# Side-chain requirements of a minibinder against a type I restriction enzyme R protein domain

The site posed a problem of mixed chemistry. A binder had to cover aromatic and aliphatic side chains while also accommodating the charged residues, amides and loop backbone around them, all of which are costly to strip of water without supplying a partner. The target was a type I restriction enzyme R protein N-terminal domain-containing protein from Crocinitomicaceae, and the binder was an 80-residue helical miniprotein. All structures and outcomes were predicted computationally, and none was tested by experiment.

Target sequence: MFPLLNLPKAELKIKDQKIWDILRKKYVLLTPEEWVRQHYIHYMTTYLGYSKNLMKSEYQVKYNQMAKRCDIVLFNTLLKPTVIVECKAPHIKITADTFYQIAKYHATLNADLLILTNGIQHVHALINSKENKIDFIQEPLTMAQLNDFTT

Starting binder: MTREELLKEAKDALSEAEEDLKKPNGSKFSIENAIDKVFDAVHYHQDPQGSYEERRERNRPANKVFVALMKVFFEFAKKQ

Computed backbone of the complex, before any changes:
Amino acid sequence: MFPLLNLPKAELKIKDQKIWDILRKKYVLLTPEEWVRQHYIHYMTTYLGYSKNLMKSEYQVKYNQMAKRCDIVLFNTLLKPTVIVECKAPHIKITADTFYQIAKYHATLNADLLILTNGIQHVHALINSKENKIDFIQEPLTMAQLNDFTT
Amino acid sequence: MTREELLKEAKDALSEAEEDLKKPNGSKFSIENAIDKVFDAVHYHQDPQGSYEERRERNRPANKVFVALMKVFFEFAKKQ
């Protein structure tokens, strides 16, 4: 079952139990988690102004000979990760402990914005690793807001 | 339980968690329970009516409580 999400309506392409991934440019298996991921990709690109040319889905980011898998990642023009989104199926409850573990897992990538979502509830955290600070915000930054934050 | 009742319980738990944060022996378990109540309020009482914008506005009170709970949780985690 692929429920109504607390995300904008997305015109998704579904064929034979697969869903079109606009970032990987191929059909992938449609699962409840993929339902969330594709909705969030459309949210980022259509509503938040993120460039799909700077985004990857289900992508392995390498840093200092270590690899970190990201459900969705946005890179800046210097190819540094700036936004990381981790997706869960809609029935998986978002917990603070789960977010803490995800933040630890991704810490070395030094992204500016870390998001955990099940499509119903969303955690948005602005990360300032230099000051060891996390600021939880109610909505993700638009691309314009993200650019202002990083300058 | 109604959405409003769940949200009220989550707000009460948030207040308790904020007080526990001030204590050297406070517990984060009330925070986890309150987060579950916010999730239930949004998830089980989803209202499919209206545009995304209208649904977002209806969920805003619960989302504010959720953000506050995440902040309290992370302050507890720093103390560990």
């Amino acid at each position: 079952m692929f429920p109504l999400l607390n995300l904008p309506k997305a015109e998704l392409k579904i064929k034979d139990q697969k869903i079109w991934d606009i970032l990987r440019k191929k059909y992938v298996l449609l699962t409840p988690e993929e339902w969330v991921r594709q909705h969030y990709i459309h949210y980022m690109t259509t509503y938040l102004g993120y460039s799909k040319n700077l985004m990857k889905s289900e992508y392995q980011v390498k840093y200092n000979q270590m690899a970190k898998r990201c459900d969705i990642v946005l890179f800046n023009t210097l190819l540094k990760p700036t936004v990381i989104v981790e997706c869960k199926a809609p029935h998986i409850k978002i917990t603070a402990d789960t977010f803490y573990q995800i933040a630890k897992y991704h810490a070395t990538l030094n992204a500016d914005l870390l998001i955990l979502t099940n499509g119903i509830q969303h955690v948005h955290a602005l990360i300032n690793s230099k000051e060891n600070k996390i600021d939880f915000i109610q909505e993700p930054l638009t691309m314009a807001q993200l650019n202002d934050f990083t300058t | 339980m109604t959405r409003e009742e769940l949200l009220k319980e989550a707000k009460d738990a948030l207040s308790e968690a904020e007080e526990d944060l001030k204590k050297p022996n406070g517990s984060k378990f009330s925070i986890e329970n309150a987060i579950d109540k916010v999730f239930d309020a949004v998830h089980y009482h989803q209202d499919p009516q209206g545009s995304y914008e209208e649904r977002r506005e209806r969920n805003r009170p619960a989302n504010k409580v959720f953000v506050a709970l995440m902040k309290v949780f992370f302050e507890f985690a720093k103390k560990q």

In the starting model, binder helix 2 lay against target K93, A96, I120 and Q121. Helix 3 ran from the target's N-terminal loop (L4 to P8), past E139, to a hydrophobic patch formed by F99, Y100, V123, I134 and F136. Each variant carried two binder mutations and was compared with the parent, the best design up to that point.

## E32W/R60Y

Predicted affinity for the target after E32W/R60Y was greatly reduced. On helix 3, R60 had formed a salt bridge with target E139, whereas the tyrosine packed against Q138 and hydrogen-bonded to it. On helix 2, E32 had only grazed target T95, A96 and D97, and tryptophan found no stable contact. The lost charge pair was a plausible cost, although the two effects could not be separated.

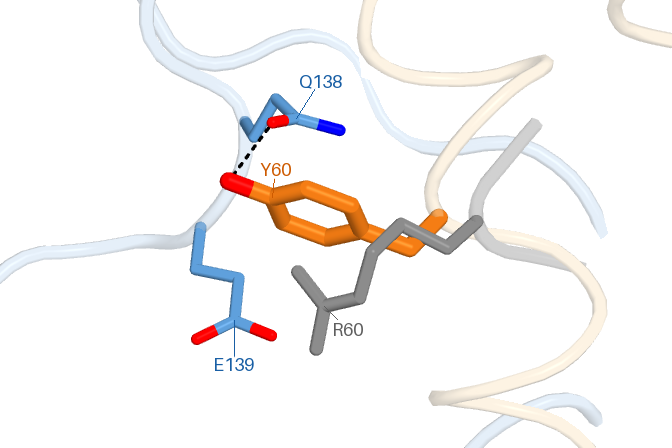
Binder R60Y near target Q138 and E139, with the old side chain in gray, the new one in orange and target residues in blue. The close-ups each come from a single predicted structure, whose polar contacts are dashed; only those that persist from model to model count as bonds in the text.

## I35L/Y52F

For I35L/Y52F, the predicted effect on binding was favorable. Leucine at position 35 of helix 2 packed against target A96, as isoleucine had. F52, on helix 3, kept the tyrosine's contacts with target N6, L7 and P8 and added target Y43, suggesting that a purely nonpolar ring suited this spot. Binder E32 also settled against T95 and A96, hydrogen-bonding to the A96 backbone. Both mutations were carried forward in the new parent.

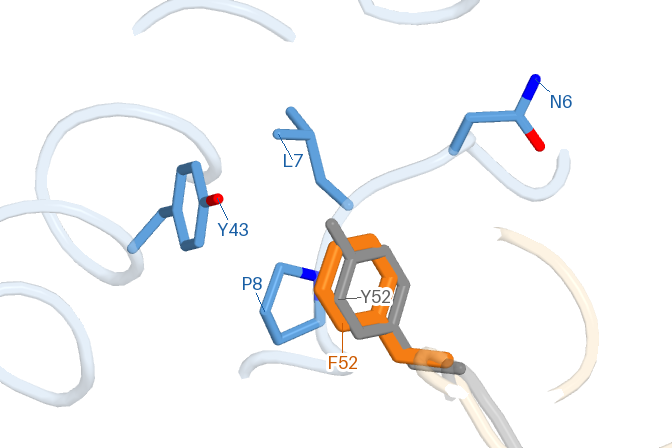
Binder Y52F beside target N6, L7, P8 and Y43.

## K71Y/A77T

With K71Y/A77T, the binder was predicted to hold the target far less tightly. Y71, on helix 3, retained the lysine's packing on target F136 and added hydrogen bonds to D135 and the F136 backbone. T77 lost the alanine's slight contact with target Y100. Binder E32 left T95 and A96 and lay close to the like-charged D97, which may have outweighed the new bonds and a salt bridge gained between binder D36 and target K93.

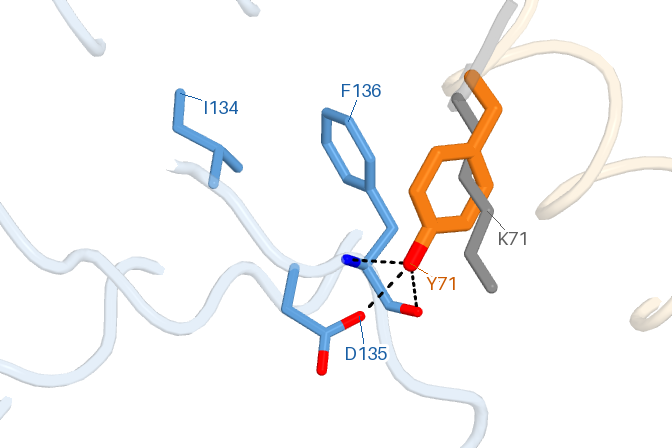
Binder K71Y beside target I134, D135 and F136.

## D36S/H43K

Variant D36S/H43K gave a predicted gain in affinity. On helix 2, D36 had scarcely reached target K93, whereas serine hydrogen-bonded to it. Binder D40 already paired with that lysine, so a small neutral partner may have served better than a second carboxylate. K43 only brushed target H91 and I120, giving up the histidine's packing on I120, and binder F66 lost contact with target I94. Neither mutation could be credited alone, and both were carried forward as the parent for the following variants.

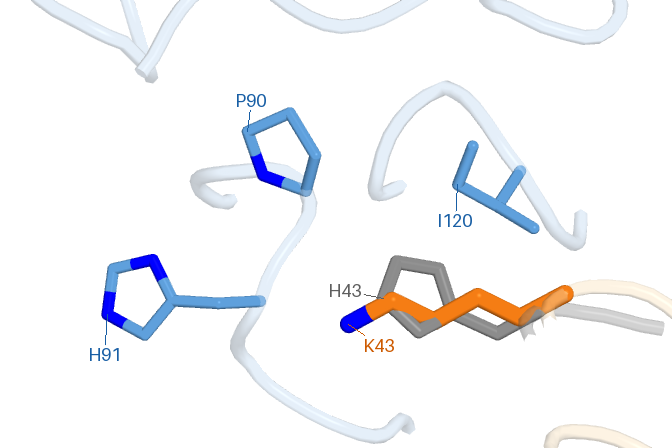
Binder H43K near target P90, H91 and I120.

## V42Q/A77V

Affinity after V42Q/A77V was predicted to be reduced. V42, on helix 2, had made only marginal contact with target N6, I120 and Q121, and glutamine formed a hydrogen bond to Q121. V77 packed against target Y100. However, binder E32 and L35 both lost their packing on A96, L35 moving to T95, and E32 lost its hydrogen bond to the D97 backbone. The local gains may have come at the expense of the seating of helix 2.

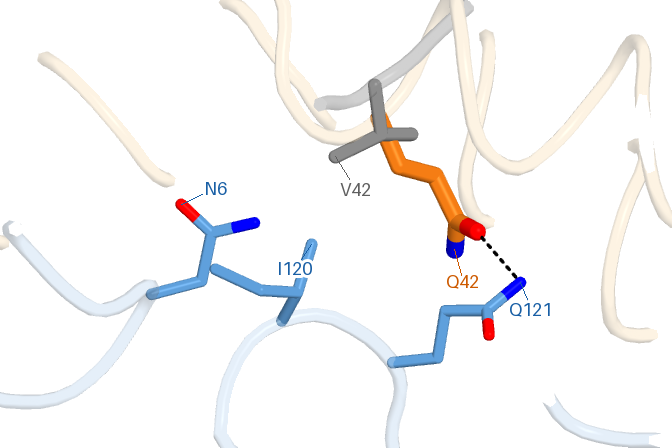
Binder V42Q near target N6, I120 and Q121.

## E18R/F74Y

The predicted effect of E18R/F74Y was neutral, and the parent was retained. Position 18, on helix 1, made no stable target contact with either side chain. F74, on helix 3, had packed against target F99, Y100, I134 and F136. Tyrosine kept I134 and F136, exchanged the other rings for K133, and hydrogen-bonded to the backbone of N132 and I134. The polar contacts may have roughly repaid the lost aromatic packing.

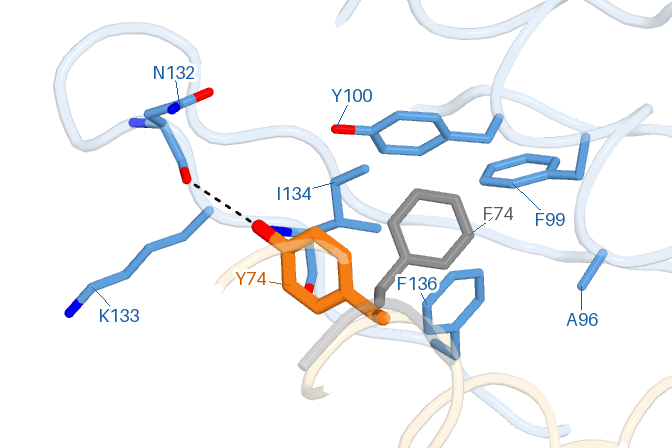
Binder F74Y among target A96, F99, Y100, N132, K133, I134 and F136.

## F39Y/Q46V

With F39Y/Q46V, the modelled grip on the target weakened. Y39, on helix 2, preserved the phenylalanine's packing on target K93, I120 and Q121 and added a hydrogen bond to the P90 backbone. In the following binder loop, V46 traded the glutamine's hydrogen bond to target N6 for packing on L4. Binder P48 also met L4, while R55 lost both L4 and its hydrogen bond to the L5 backbone. A looser hold on the target's N-terminal loop was a likely contributor.

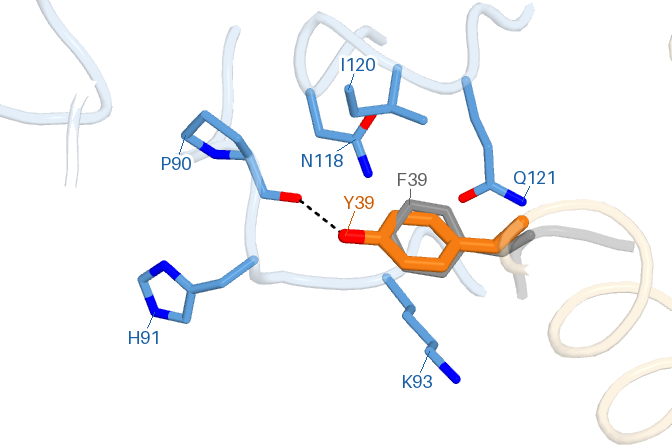
Binder F39Y among target P90, H91, K93, N118, I120 and Q121.

## V42Q/N63G

Variant V42Q/N63G showed a large predicted loss of affinity. Q42 again hydrogen-bonded to target Q121, and binder E32 again slipped, losing its packing on T95 and A96 and its bond to the D97 backbone. N63 had only lightly touched target Q121 and Q138, so glycine removed little direct contact. Glycine is a poor helix former, however, and may have destabilized helix 3.

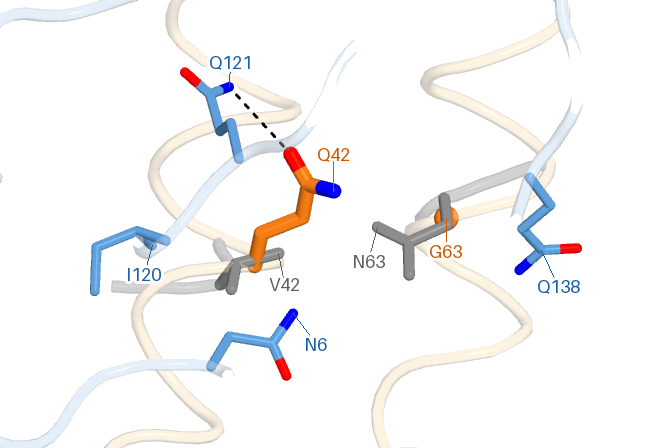
Binder V42Q and N63G near target N6, I120, Q121 and Q138.

## V42Q/K64H

Computed affinity after V42Q/K64H was lower. Q42 hydrogen-bonded to target Q121 and, through a backbone contact, to N6. H64, on helix 3, packed against target Q138, which lysine had hardly reached. Binder K28 gained a salt bridge with target D97, but D40 lost its own with K93, and E32 lost packing on A96 and approached the D97 charge. Every variant containing V42Q disturbed E32 and fared worse, which suggested that the longer side chain displaced helix 2.

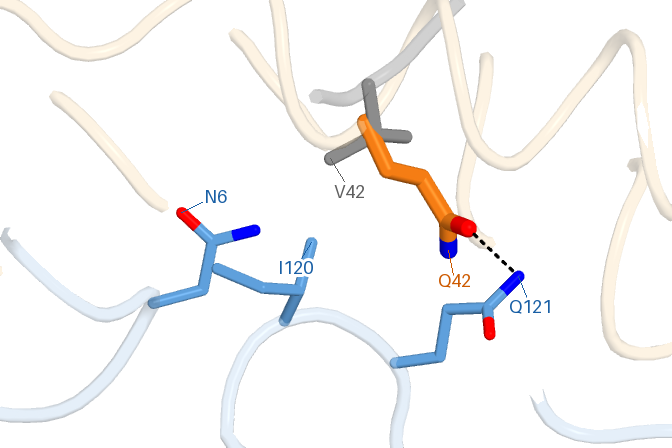
Binder V42Q with target N6, I120 and Q121.

## E32K/A77T

For E32K/A77T, the binding prediction was strongly unfavorable. E32 had packed against target T95 and A96 and hydrogen-bonded to the backbone of A96 and D97. Lysine replaced all of this with a salt bridge to D97. A carboxylate can accept hydrogen bonds from backbone amides and lysine cannot, so pairing with the nearby acid was probably a poor exchange. T77 again made no stable contact, and binder F74 lost its packing on target F99.

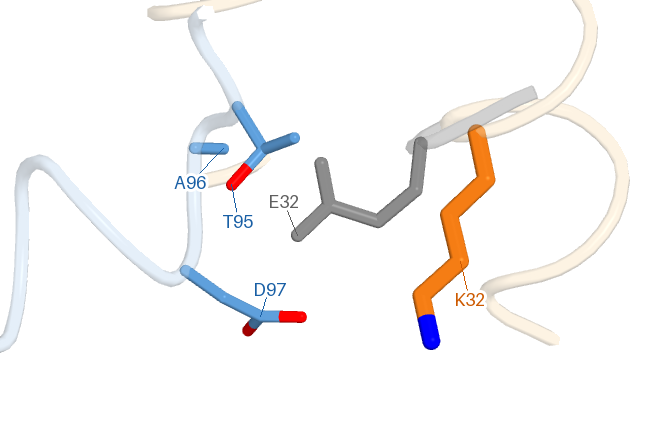
Binder E32K beside target T95, A96 and D97.

## S30V/Q46V

With S30V/Q46V, the binder was expected to grip the target much more weakly. Position 30, on helix 2, had no stable target contact before or after. V46 once more gave up the hydrogen bond to target N6 and packed on L4, and binder R55 once more lost L4 and the L5 backbone. The repetition suggested that valine competed with R55 for this loop, although the contacts did not explain the size of the loss.

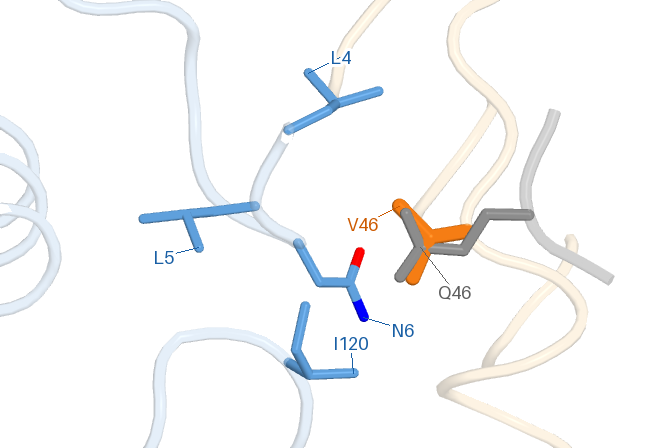
Binder Q46V near target L4, L5, N6 and I120.

## R55Y/R56Q

Variant R55Y/R56Q led to a steep drop in predicted affinity. R55, on helix 3, had packed on target L4 and hydrogen-bonded to N6 and to the backbone of L5 and L7. Tyrosine packed on N6, L7 and P8 but hydrogen-bonded only to the N6 backbone, as a hydroxyl cannot match the multiple donors of a guanidinium group. Q56 barely reached target E139, losing the arginine's salt bridge and packing. Binder E32 also lost its hold on A96 and D97, so several causes were possible.

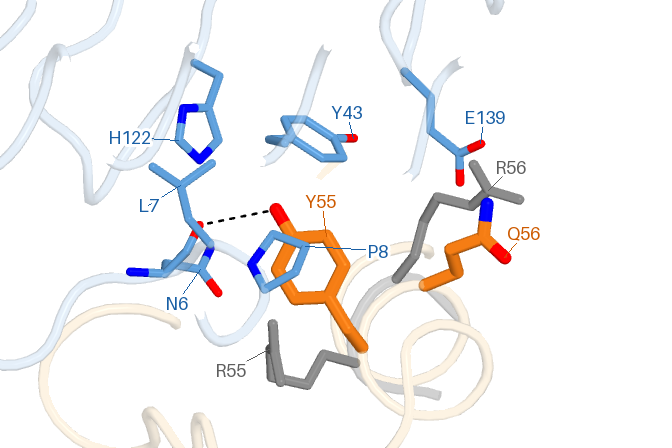
Binder R55Y and R56Q near target N6, L7, P8, Y43, H122 and E139, with the old binder laid onto the new pose.

## E32F/F74W

Affinity after E32F/F74W was predicted to fall sharply. F32 made only slight contact with target D97 and could not replace the glutamate's hydrogen bonds to the backbone. W74 kept the phenylalanine's hydrophobic partners and also reached target A103, while binder R55 lost its packing on L4. The contacts pointed more to position 32, but a cost from the bulkier tryptophan could not be excluded.

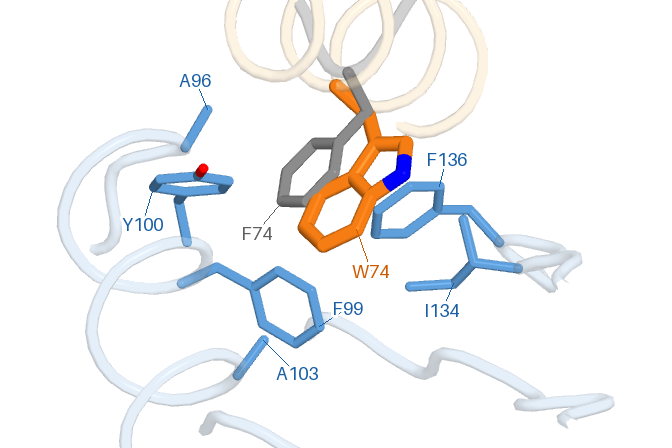
Binder F74W among target A96, F99, Y100, A103, I134 and F136.

## F66Y/A77R

The computed effect of F66Y/A77R was markedly unfavorable. Y66, on helix 3, packed against target Q121 and V123 as phenylalanine had, and R77 gained a salt bridge with target D97 and packing on Y100. These contacts did not account for the result. One possibility was that the tyrosine hydroxyl was shielded from water without gaining a partner.

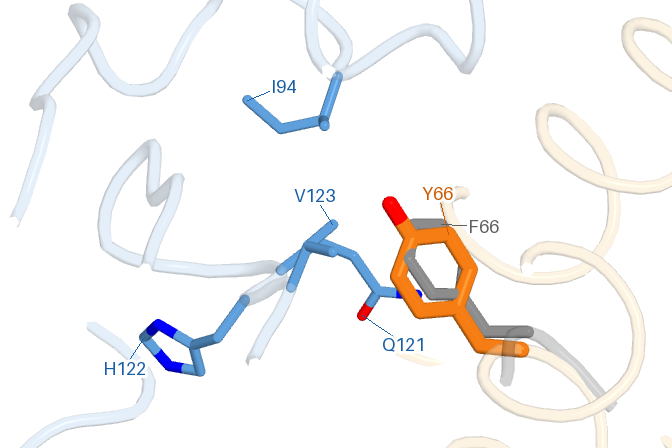
Binder F66Y near target I94, Q121, H122 and V123.

## F39M/D47S

With F39M/D47S, the predicted hold on the target was far weaker. Methionine lost the ring's packing on target K93 and I120 and only skimmed Q121. Loop position 47 stayed in marginal contact with target L4. Binder L35 gained contacts with K93 and T95, while E32 came away from T95 and A96. A flexible chain probably replaced the broad aromatic face poorly, allowing helix 2 to shift.

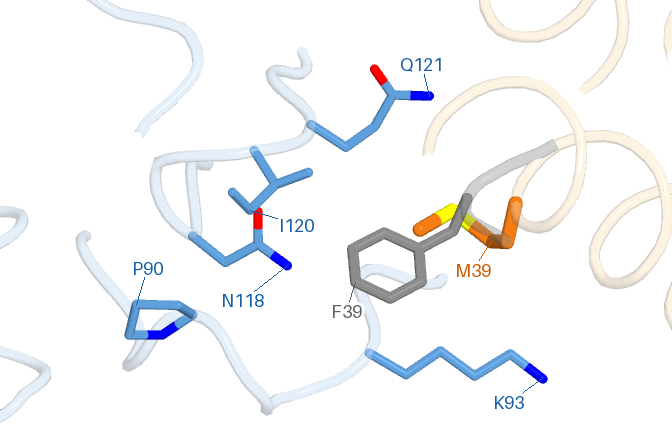
Binder F39M among target P90, K93, N118, I120 and Q121.

## R56N/N59R

Variant R56N/N59R produced a large loss in modelled affinity. N56 hydrogen-bonded to target E139 but lacked the arginine's salt bridge and packing. R59, also on helix 3, packed against and hydrogen-bonded to target N6, which asparagine had scarcely touched. Binder E32 lost its contacts with T95 and A96. As with R56Q, a neutral amide appeared to be an inadequate partner for E139.

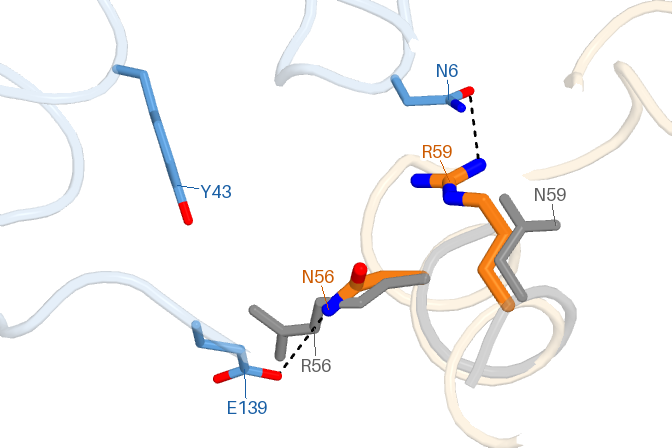
Binder R56N and N59R near target N6, Y43 and E139.

## E32R/R56F

Predicted affinity after E32R/R56F was much reduced. R32 gave up the glutamate's packing and backbone hydrogen bonds and only grazed target D97. F56 still packed against target E139 but could not pair with its charge, and the salt bridge between binder D40 and target K93 was also lost. The result was consistent with a need for the original charges at both positions, although neither was tested alone.

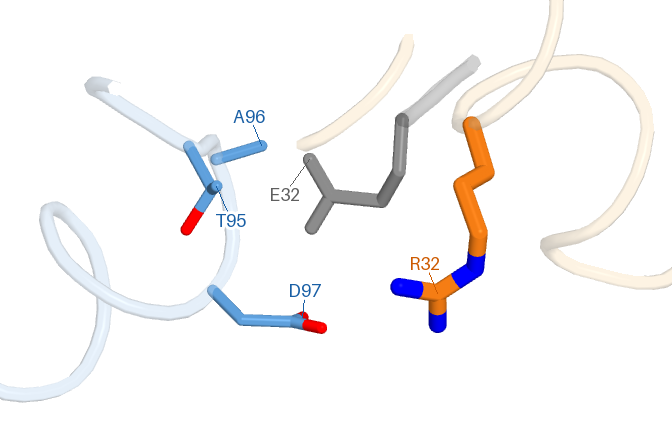
Binder E32R beside target T95, A96 and D97.

## F39L/F66Y

For F39L/F66Y, the prediction was heavily unfavorable. L39 packed against target K93 and Q121 but no longer reached I120. As with F39M, binder L35 moved onto T95, and E32 lost T95 and A96. Y66 again packed on target Q121 and V123 with no hydrogen bond for its hydroxyl. Both the smaller side chain at 39 and the unpaired polar group at 66 may have contributed.

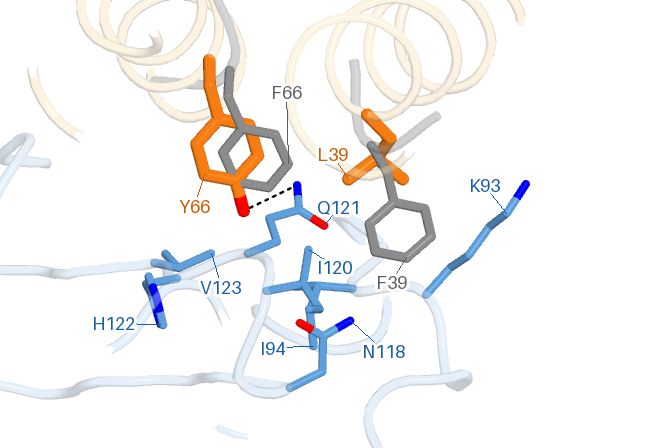
Binder F66Y and F39L near target K93, I94, N118, I120, Q121, H122 and V123.

## Final design and preferences of the site

The best design was I35L/D36S/H43K/Y52F. Its interface was modelled with confidence, and it was predicted to bind far better than the starting binder.

Final sequence: MTREELLKEAKDALSEAEEDLKKPNGSKFSIENALSKVFDAVKYHQDPQGSFEERRERNRPANKVFVALMKVFFEFAKKQ

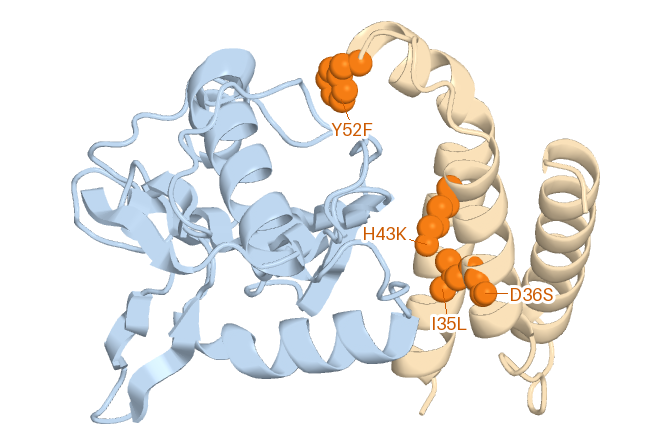
The final complex, with the target in pale blue, the binder in pale orange and side chains that differ from the start as orange spheres.

Because mutations came in pairs, the preferences of individual positions remained inferences. On helix 2, the predictions favored glutamate at 32 against the backbone of target A96 and D97, leucine at 35 on A96, and phenylalanine at 39 across K93, I120 and Q121. Target K93 was best served by serine at 36 together with aspartate at 40. At the target's N-terminal loop, they favored the hydrogen-bonding side chains of binder Q46 and R55, with a nonpolar ring at 52. Target E139 called for positive charge, supplied by R56 and R60. Binder F66, V67, M70, F73 and F74 covered the hydrophobic patch and its edges in the final model, and tyrosine appeared to be tolerated at 74.

The predictions argued against aromatic or basic residues at 32, aliphatic residues at 39, glutamine at 42, valine at 46, glycine at 63 and tyrosine at 66. They also disfavored replacing the arginines at 55, 56 and 60 or enlarging A77. New hydrogen bonds and salt bridges often appeared in variants predicted to bind worse, so an added contact should be weighed against what it displaces, particularly at binder E32 and R55.